# Changing a minibinder against a Periweissella DUF177 protein

The target is a DUF177 domain-containing protein from Periweissella: MKWSLLELRKYKEEALQITETLDLKEDVLKRFPEFILDVTPVEVQGFLEYRNEDVYIHAHVTGQMVVPSSRSLKPVDLPLDFDIDETYTSDESHLDRYEITDSVILLDNDVLNFDEAVEEYLLLQIPLQILAEDEDEDDIKLPSGHDWEVVTEQQLEAQKAETTTIDPRLAKLKDLFPDQD

The starting binder has 68 residues: QKKLDARTLRRILRKRRKILLDYLKENADDKEAAHVKAFAKIQLEILKRRAGYGEMKREKKKKKKKKQ

The predicted pose of the binder on its target:
């Protein structure tokens, strides 16, 4: 999915509804060959709003990835279930409209390439350390001084995955966040 | 609220950025961690792109204060 911001002006009064299946495998494997081994077609559901010459997208993305284990590089299945919320502008003067906490991206060439955005968020779904089911957690070196930050990653994983794929620190994440509420 | 709002998600991503930077600093000389370090570097690159202009503006303000 790719647009110029100019062509999106027709959605001034009515949001564009997004319901797409994206086949990203070829591009993902070219861009991130060391970190993503496979990806299913992903389902994208959301909307695009044209707001004062800027564009807002909300998208919910579901699918499945295969990624290498941090220890052995063996394949590990990773379910995908996440949201994207981003604002896009082609005009640097528009940046003053937004808070520092808003995700606002300045486009270099007036082109919004949302497929590439989704691909990048796929990489962000991967924990810093992830293990295959048959790997012993005692064989993992933890990042020194980061046990409390592992709890944060566990929180994110608990929202998205109910798998038996186990890093002991990541396995605790599934217990910290109830599903969506 | 049934879903993570955009503000909450961006806060989580900023925490991840700090974790990745600290990992790379603490494991700079560990050659056995080459894969995890390469992964941390590409994630930092992606996080910078998806963080958007607001985070870059905030980081520039912090650097100016430290120079003073």
């Amino acid at each position: 999915m790719k647009w110029s911001l100019l062509e999106l002006r027709k959605y001034k009064e009515e949001a564009l509804q997004i319901t797409e299946t994206l086949d990203l495998k070829e591009d993902v494997l070219k861009r991130f060959p060391e970190f993503i081994l496979d990806v299913t077609p992903v389902e994208v559901q959301g909307f695009l709003e044209y707001r004062n010459e800027d564009v807002y997208i909300h998208a919910h993305v579901t699918g499945q990835m295969v990624v290498p284990s941090s220890r052995s590089l063996k394949p590990v299945d990773l379910p995908l279930d996440f949201d994207i919320d981003e604002t896009y502008t082609s005009d640097e003067s528009h940046l003053d409209r937004y808070e520092i906490t808003d995700s606002v991206i300045l486009l270099d060439n007036d082109v919004l390439n949302f497929d590439e955005a989704v691909e990048e968020y796929l990489l962000l779904q991967i924990p810093l350390q992830i293990l295959a089911e048959d790997e012993d957690e005692d064989d993992i070196k933890l990042p020194s001084g980061h046990d409390w930050e592992v709890v944060t990653e566990q929180q994110l994983e608990a929202q998205k995955a109910e798998t038996t794929t186990i890093d002991p620190r990541l396995a605790k994440l599934k217990d910290l966040f109830p599903d969506q509420d | 609220q049934k879903k993570l709002d955009a503000r909450t998600l961006r806060r989580i991503l900023r925490k991840r950025r700090k974790i990745l930077l600290d990992y790379l600093k603490e494991n700079a000389d560990d050659k056995e961690a080459a894969h995890v370090k390469a992964f941390a570097k590409i994630q930092l690159e992606i996080l910078k792109r998806r963080a958007g202009y607001g985070e870059m503006k905030r980081e520039k303000k912090k650097k100016k204060k430290k120079k003073q």

Every structure and outcome here comes from computation, and none from measurement.

The site centres on hydrophobic target residues F32, F35, L123, L124, I126 and L128, with acidic E86 and E120 alongside. Binder helix 2 lies across this surface, helix 1 reaches target T101 and P143, and helix 3 meets target V104. Each design is compared with the template, the best sequence so far.

## Design 1: D5V and R16K

What do these two changes in helix 1 do? The design comes out ahead in the prediction and becomes the template. Binder R16 only grazes target L124, whereas K16 hydrogen-bonds to the target's I126 backbone and forms a salt bridge with its E149. D5 has no stable contact, and V5 just brushes target D85. The lysine's polar contacts may help, but the binder also shifts, and neither change is tested alone.

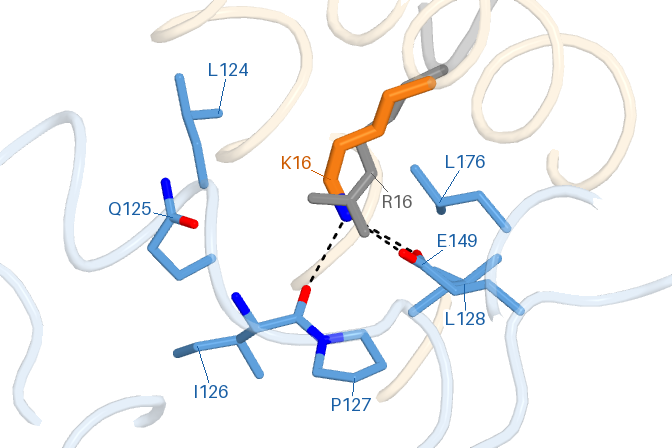
R16K near target I126 and E149, with the old side chain gray, the new one orange and target residues blue. The close-ups each come from a single predicted structure, whose polar contacts are dashed; the description keeps to bonds found in a majority of the models.

## Design 2: R10Q, I19V and I42L

How does the binder take R10Q with two conservative changes? The prediction is about level, so the template stays. Binder R10 rests against target S103; Q10 hydrogen-bonds to it and touches T101. V19 settles against target W148, which I19 only skims. L42 meets target F32, F35 and L123 just as I42 does, suggesting that either hydrophobic shape suits this patch.

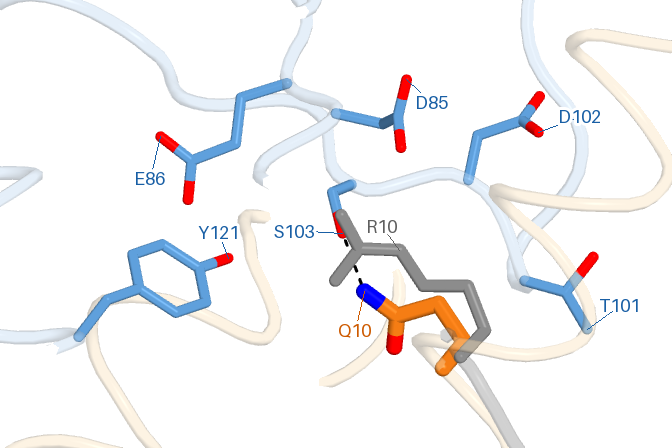
R10Q beside target T101 and S103.

## Design 3: I46Q and Y53I

What follows from changing helices 2 and 3 together? This design falls far behind in the prediction. Binder Q46 keeps target E120 and L124 but loses I46's contact with F32, and a polar amide plausibly suits that greasy surface poorly. I53 touches more of the target than Y53, while its backbone hydrogen bond moves from target V104 to I100. Either change could be responsible.

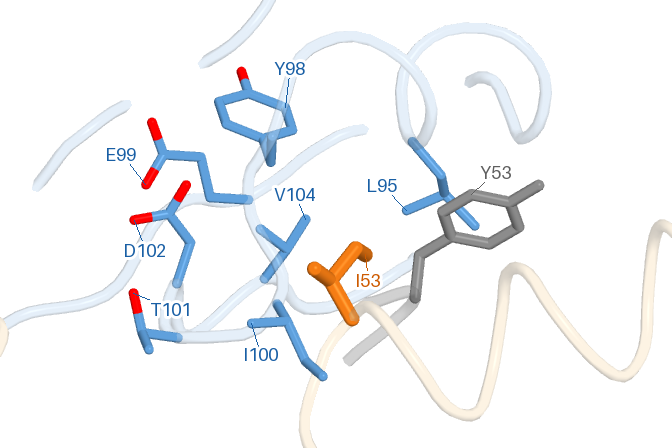
Y53I near target L95, I100 and V104, with the old binder laid onto the new pose.

## Design 4: K15G, F39W and R50Q

Where do these three changes leave the binder? It ends up far behind, with no reliable predicted placement. In the template, binder K15 has no lasting contact, F39 nestles among target F35, L123, I126 and L128, and R50 forms salt bridges with target E86 and E120. Glutamine removes that charge, tryptophan adds bulk and glycine can weaken a helix, but these explanations remain guesses.

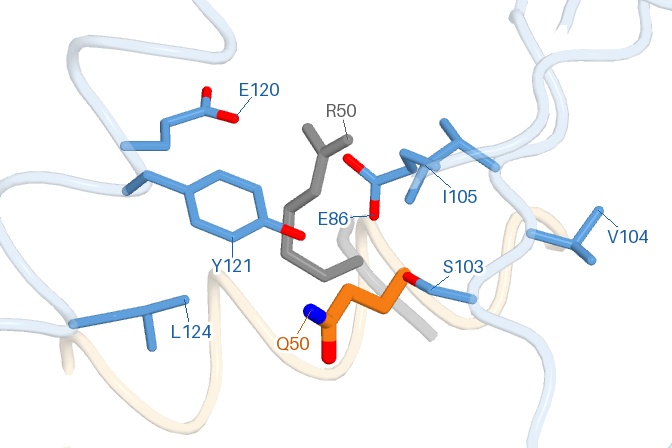
R50Q with target E86, E120 and Y121.

## Design 5: K16R, H35Y and Y53P

What happens with one change in each helix? The prediction puts the design behind. Binder R16 keeps the hydrogen bond to target I126 but loses the E149 salt bridge. Y35 retains H35's contacts with target F35 and L73, adding P68, S70 and a hydrogen bond to the E34 backbone. P53 gives up Y53's contacts with target L95 and V104. Proline has no backbone NH to donate, which may contribute.

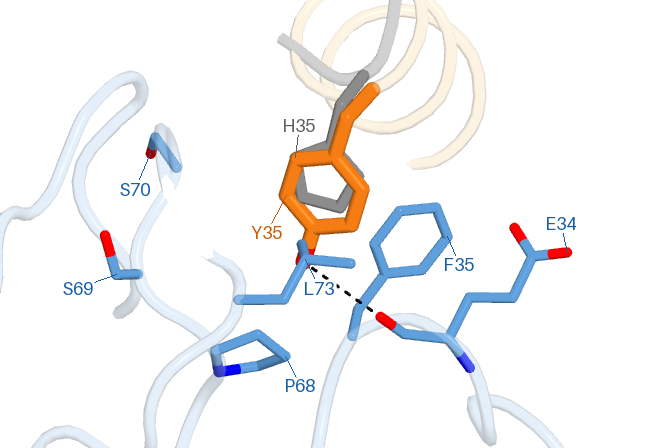
H35Y among target E34, F35, P68 and L73.

## Design 6: L9K and A40L

How do a new charge and a larger hydrophobic residue fare? They come out far behind in the prediction. Binder L9 lies against target D83 and D85, but K9 scarcely reaches D85 despite its opposite charge. L40 touches target L131, where A40 only brushes L128. The binder shifts, and its Y23 and V36 lose target L128, so the added bulk may be displacing it.

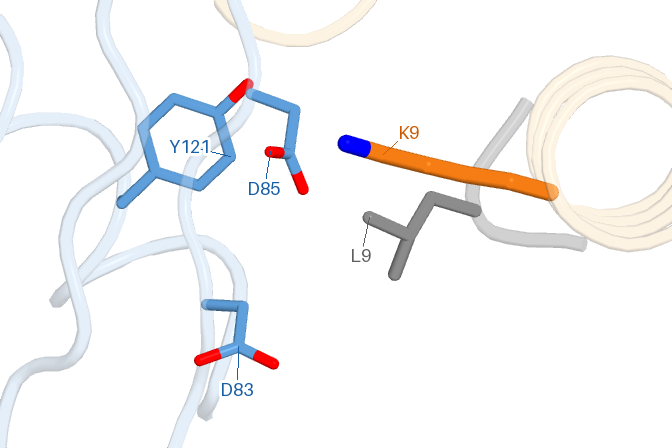
L9K near target D83, D85 and Y121.

## Design 7: A51L, E55M and K62I

What comes of three more hydrophobic side chains in helices 2 and 3? The design moves ahead in the prediction and is the new template. Binder L51, like A51, only grazes target D102, S103 and V104. M55 loses E55's faint touch on target I100, and position 62 has no stable contact either way. These contacts do not explain the gain. It may be indirect, since binder R10 gains a salt bridge with target D85, L13 meets Y121 and I46 meets L123.

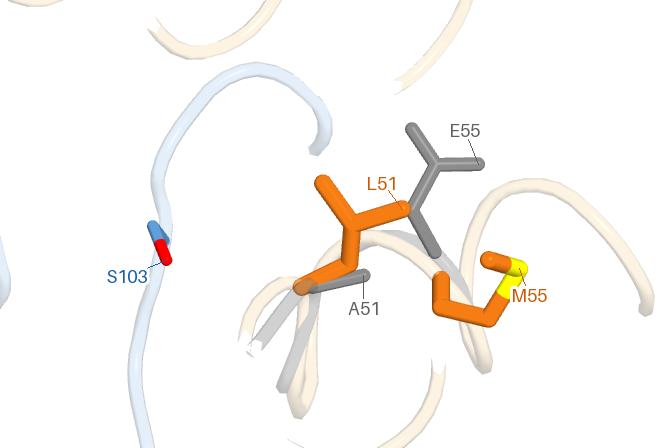
A51L and E55M, shown with target S103.

## Design 8: L4P, K15Q and H35Y

How does tyrosine at position 35 do in different company? The design trails the template in the prediction. Binder positions 4 and 15 make no lasting contact before or after. Y35 again adds target P68 and the E34 backbone to histidine's contacts. Both designs carrying it finish behind, so extra contacts are no guarantee, although H35Y is never tested alone.

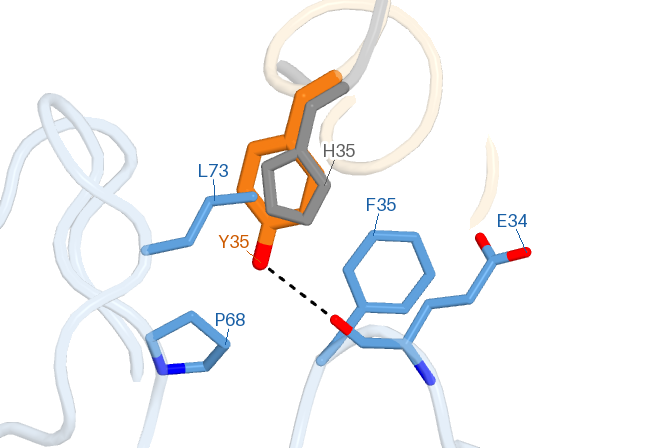
H35Y beside target E34, F35, P68 and L73.

## Design 9: R10T, K16I and F39Y

What is the result of this trio in helices 1 and 2? It lands far behind in the prediction, and the binder shifts. Binder T10 loses R10's salt bridges with target D85 and D102 and its hydrogen bond to the T101 backbone. I16 touches target V150, giving up K16's contacts with L124 and I126. Y39 keeps phenylalanine's neighbours and adds hydrogen bonds to the target's L123 and I126 backbone. The lost helix 1 contacts may outweigh these additions.

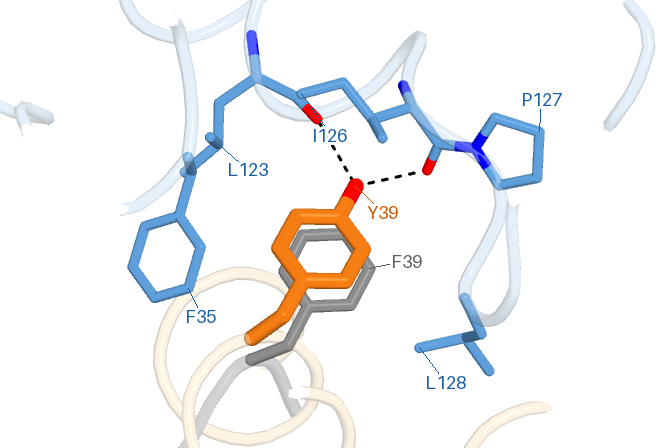
F39Y among target F35, L123, I126 and L128.

## Design 10: R10P, Y23H and V36I

How does the prediction treat these three changes? It places them far behind. Binder P10 touches target T101 and S103 but lacks arginine's salt bridges and hydrogen bond, and proline may strain helix 1. H23 keeps target L128 but loses Y23's contact with P143. I36 also keeps L128 while losing V36's contact with Q129. Any of these losses could matter.

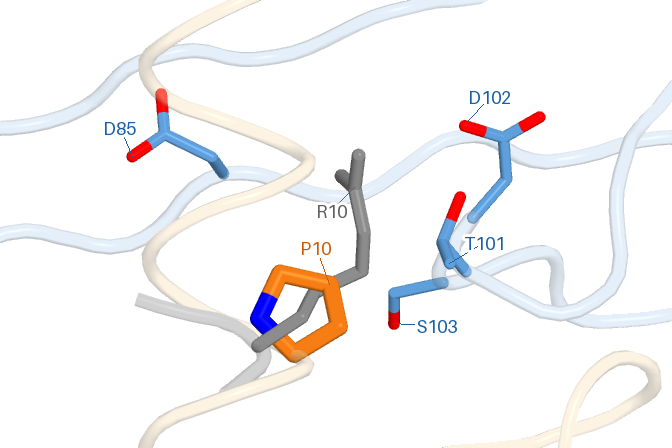
R10P near target D85, T101, D102 and S103.

## Design 11: K2N and A40F

What about asparagine near the N-terminus and a ring in helix 2? The pair comes out far behind in the prediction. Binder K2 rests on target F47, while N2 only skims D85 and its surroundings. F40 presses against target L128, which A40 hardly reaches. The binder shifts, and its R10 loses the bonds to target D85 and T101. Together with design 6, this suggests little room at position 40.

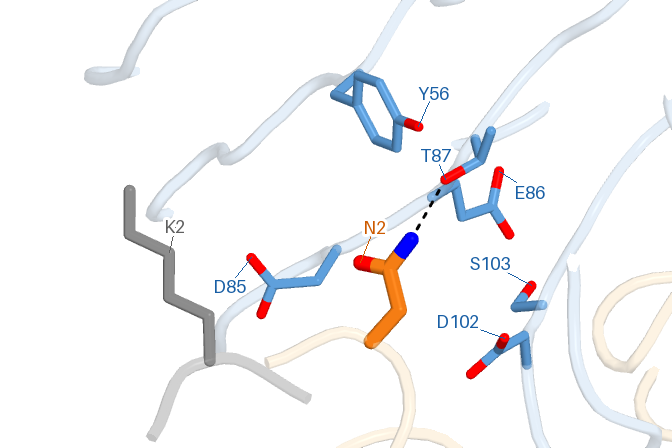
K2N near target Y56, D85 and E86, with the old binder laid onto the new pose.

## Design 12: I12V, F39M and Q43E

Do these changes move the prediction? Hardly: the design is about even, and the template stays. Binder position 12 has no stable contact either way. M39 keeps target F35 and I126 but loses L123 and L128. E43 still lies against target L123 and L124, without Q43's hydrogen bonds to the L123 and I126 backbone. In this combination, neither the ring nor those bonds appear essential.

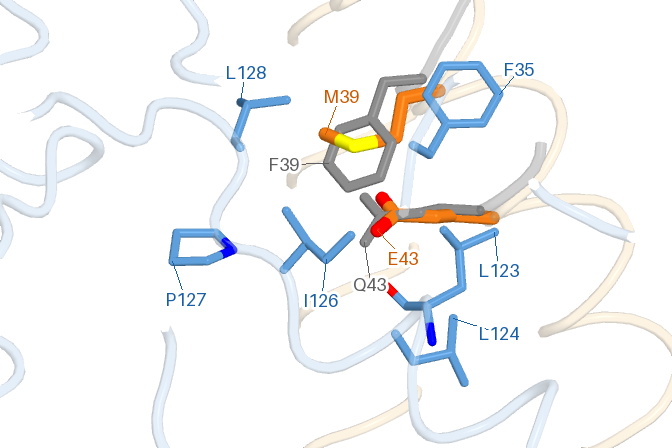
F39M and Q43E beside target F35, L123, L124 and I126.

## Design 13: I12R, N27W and L51K

What do two positive charges and a tryptophan bring? The prediction leaves them far behind. Binder R12 grazes target L176 and P178, where I12 has no lasting contact. W27 touches target P143 as N27 does, and K51, like L51, only brushes V104. These small differences explain little, but the binder shifts and its L9, R10 and L13 lose contacts with target D83, D85 and Y121 respectively.

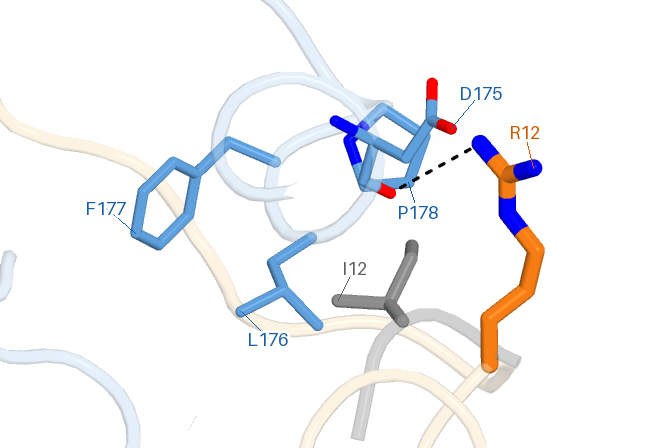
I12R near target L176 and P178.

## Design 14: R14M, I19A and V36I

Where does this set of nonpolar replacements finish? It finishes far behind in the prediction. Binder M14 cannot make R14's side-chain hydrogen bond to the target's I100 backbone, and the small A19 loses I19's contact with target H146. I36 keeps target Q129 but trades L128 for S70. The binder shifts, perhaps because helix 1 has less to hold it.

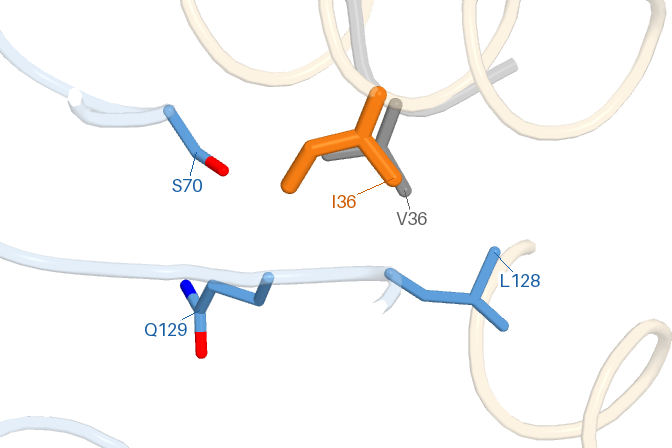
V36I among target S70, L128 and Q129.

## Design 15: V36I and F39L

What do two hydrophobic swaps in helix 2 do? This design comes out far behind in the prediction. Binder I36 and L39 touch the same target residues as V36 and F39, yet the binder shifts and its R10 loses the bonds to target D85 and T101. Shape may matter here. Every design with V36I is far behind, making it a suspect, though F39L could also contribute.

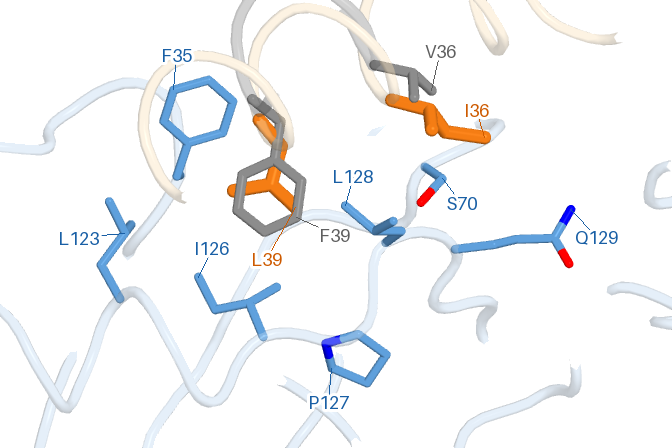
F39L and V36I near target F35, L123, L128 and Q129.

## Design 16: Q1G and L4P

How does the N-terminus respond to glycine and proline? The prediction barely moves, and the template stays. Neither binder position makes a stable target contact before or after. This apparent tolerance of L4P points toward K15Q or H35Y as the cause of design 8's decline.

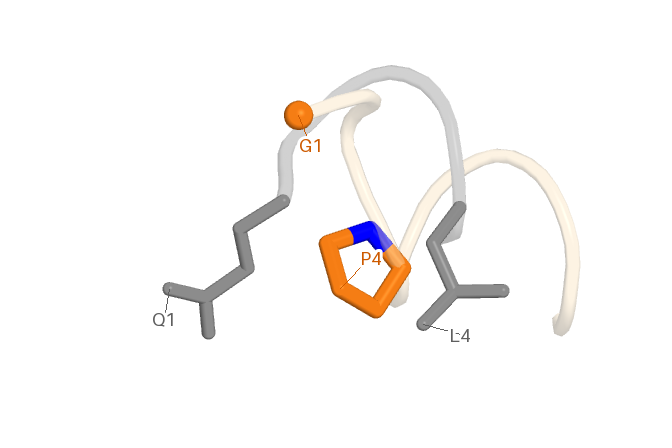
Q1G and L4P, with the old binder laid onto the new pose and no target residue close enough to draw.

## Design 17: L9M, E26M and R49L

What happens with two methionines and a leucine? The design slips behind in the prediction. Binder M9 touches target D83 as L9 does. M26 grazes target W148, where E26 grazes P143 and S144. L49 removes R49's positive charge near target R31, but also its salt bridge with E120. That bridge may be worth more than the repulsion costs.

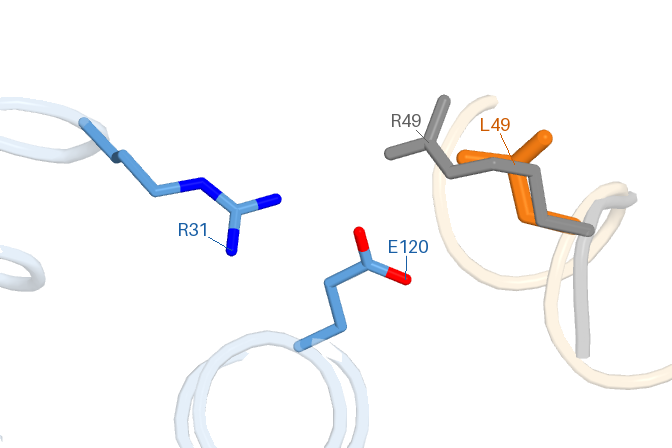
R49L near target R31 and E120.

## What the target wants

The best design overall is design 7, which carries D5V, R16K, A51L, E55M and K62I: QKKLVARTLRRILRKKRKILLDYLKENADDKEAAHVKAFAKIQLEILKRRLGYGMMKREKKIKKKKKQ

It comes out far ahead of the start in the prediction, with a confidently modelled interface.

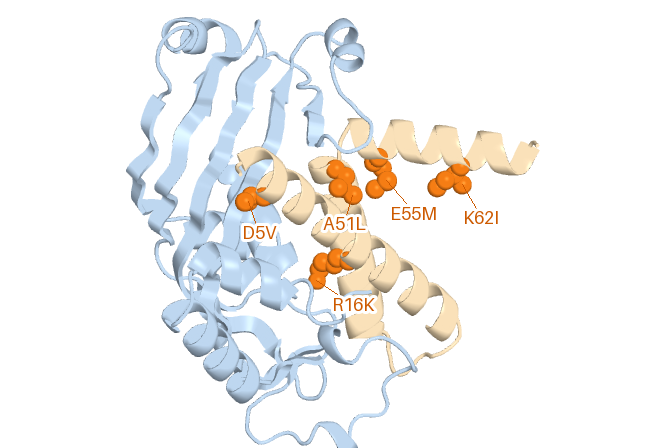
The final complex, with the target pale blue, the binder pale orange and side chains that differ from the start as orange spheres.

Since changes always come in groups, the preferences at single positions are inferences. The predictions favor a hydrophobic face on binder helix 2, with V36, F39, I42 and I46 covering target F32, F35, L123, L124, I126 and L128. Leucine at 42 and methionine at 39 appear tolerated, while the small A40 and H35 are best kept.

Around this core, the predictions favor positive binder residues: R50 facing target E86 and E120, R49 facing E120, and K16 reaching the I126 backbone. Binder position 10 seems to need a long polar side chain near target T101 and S103, either arginine or, in the earlier template, glutamine. Binder Y23 holds onto target L128 and P143, and Y53 pairs its backbone with target V104.

The predictions disfavor designs with bulk at binder position 40, isoleucine at 36, tyrosine at 35, glutamine at 46, proline at 10 or 53, or no charge at 49 or 50. Added contacts alone do not put a design ahead, especially when the binder shifts and helix 1 loses its hold.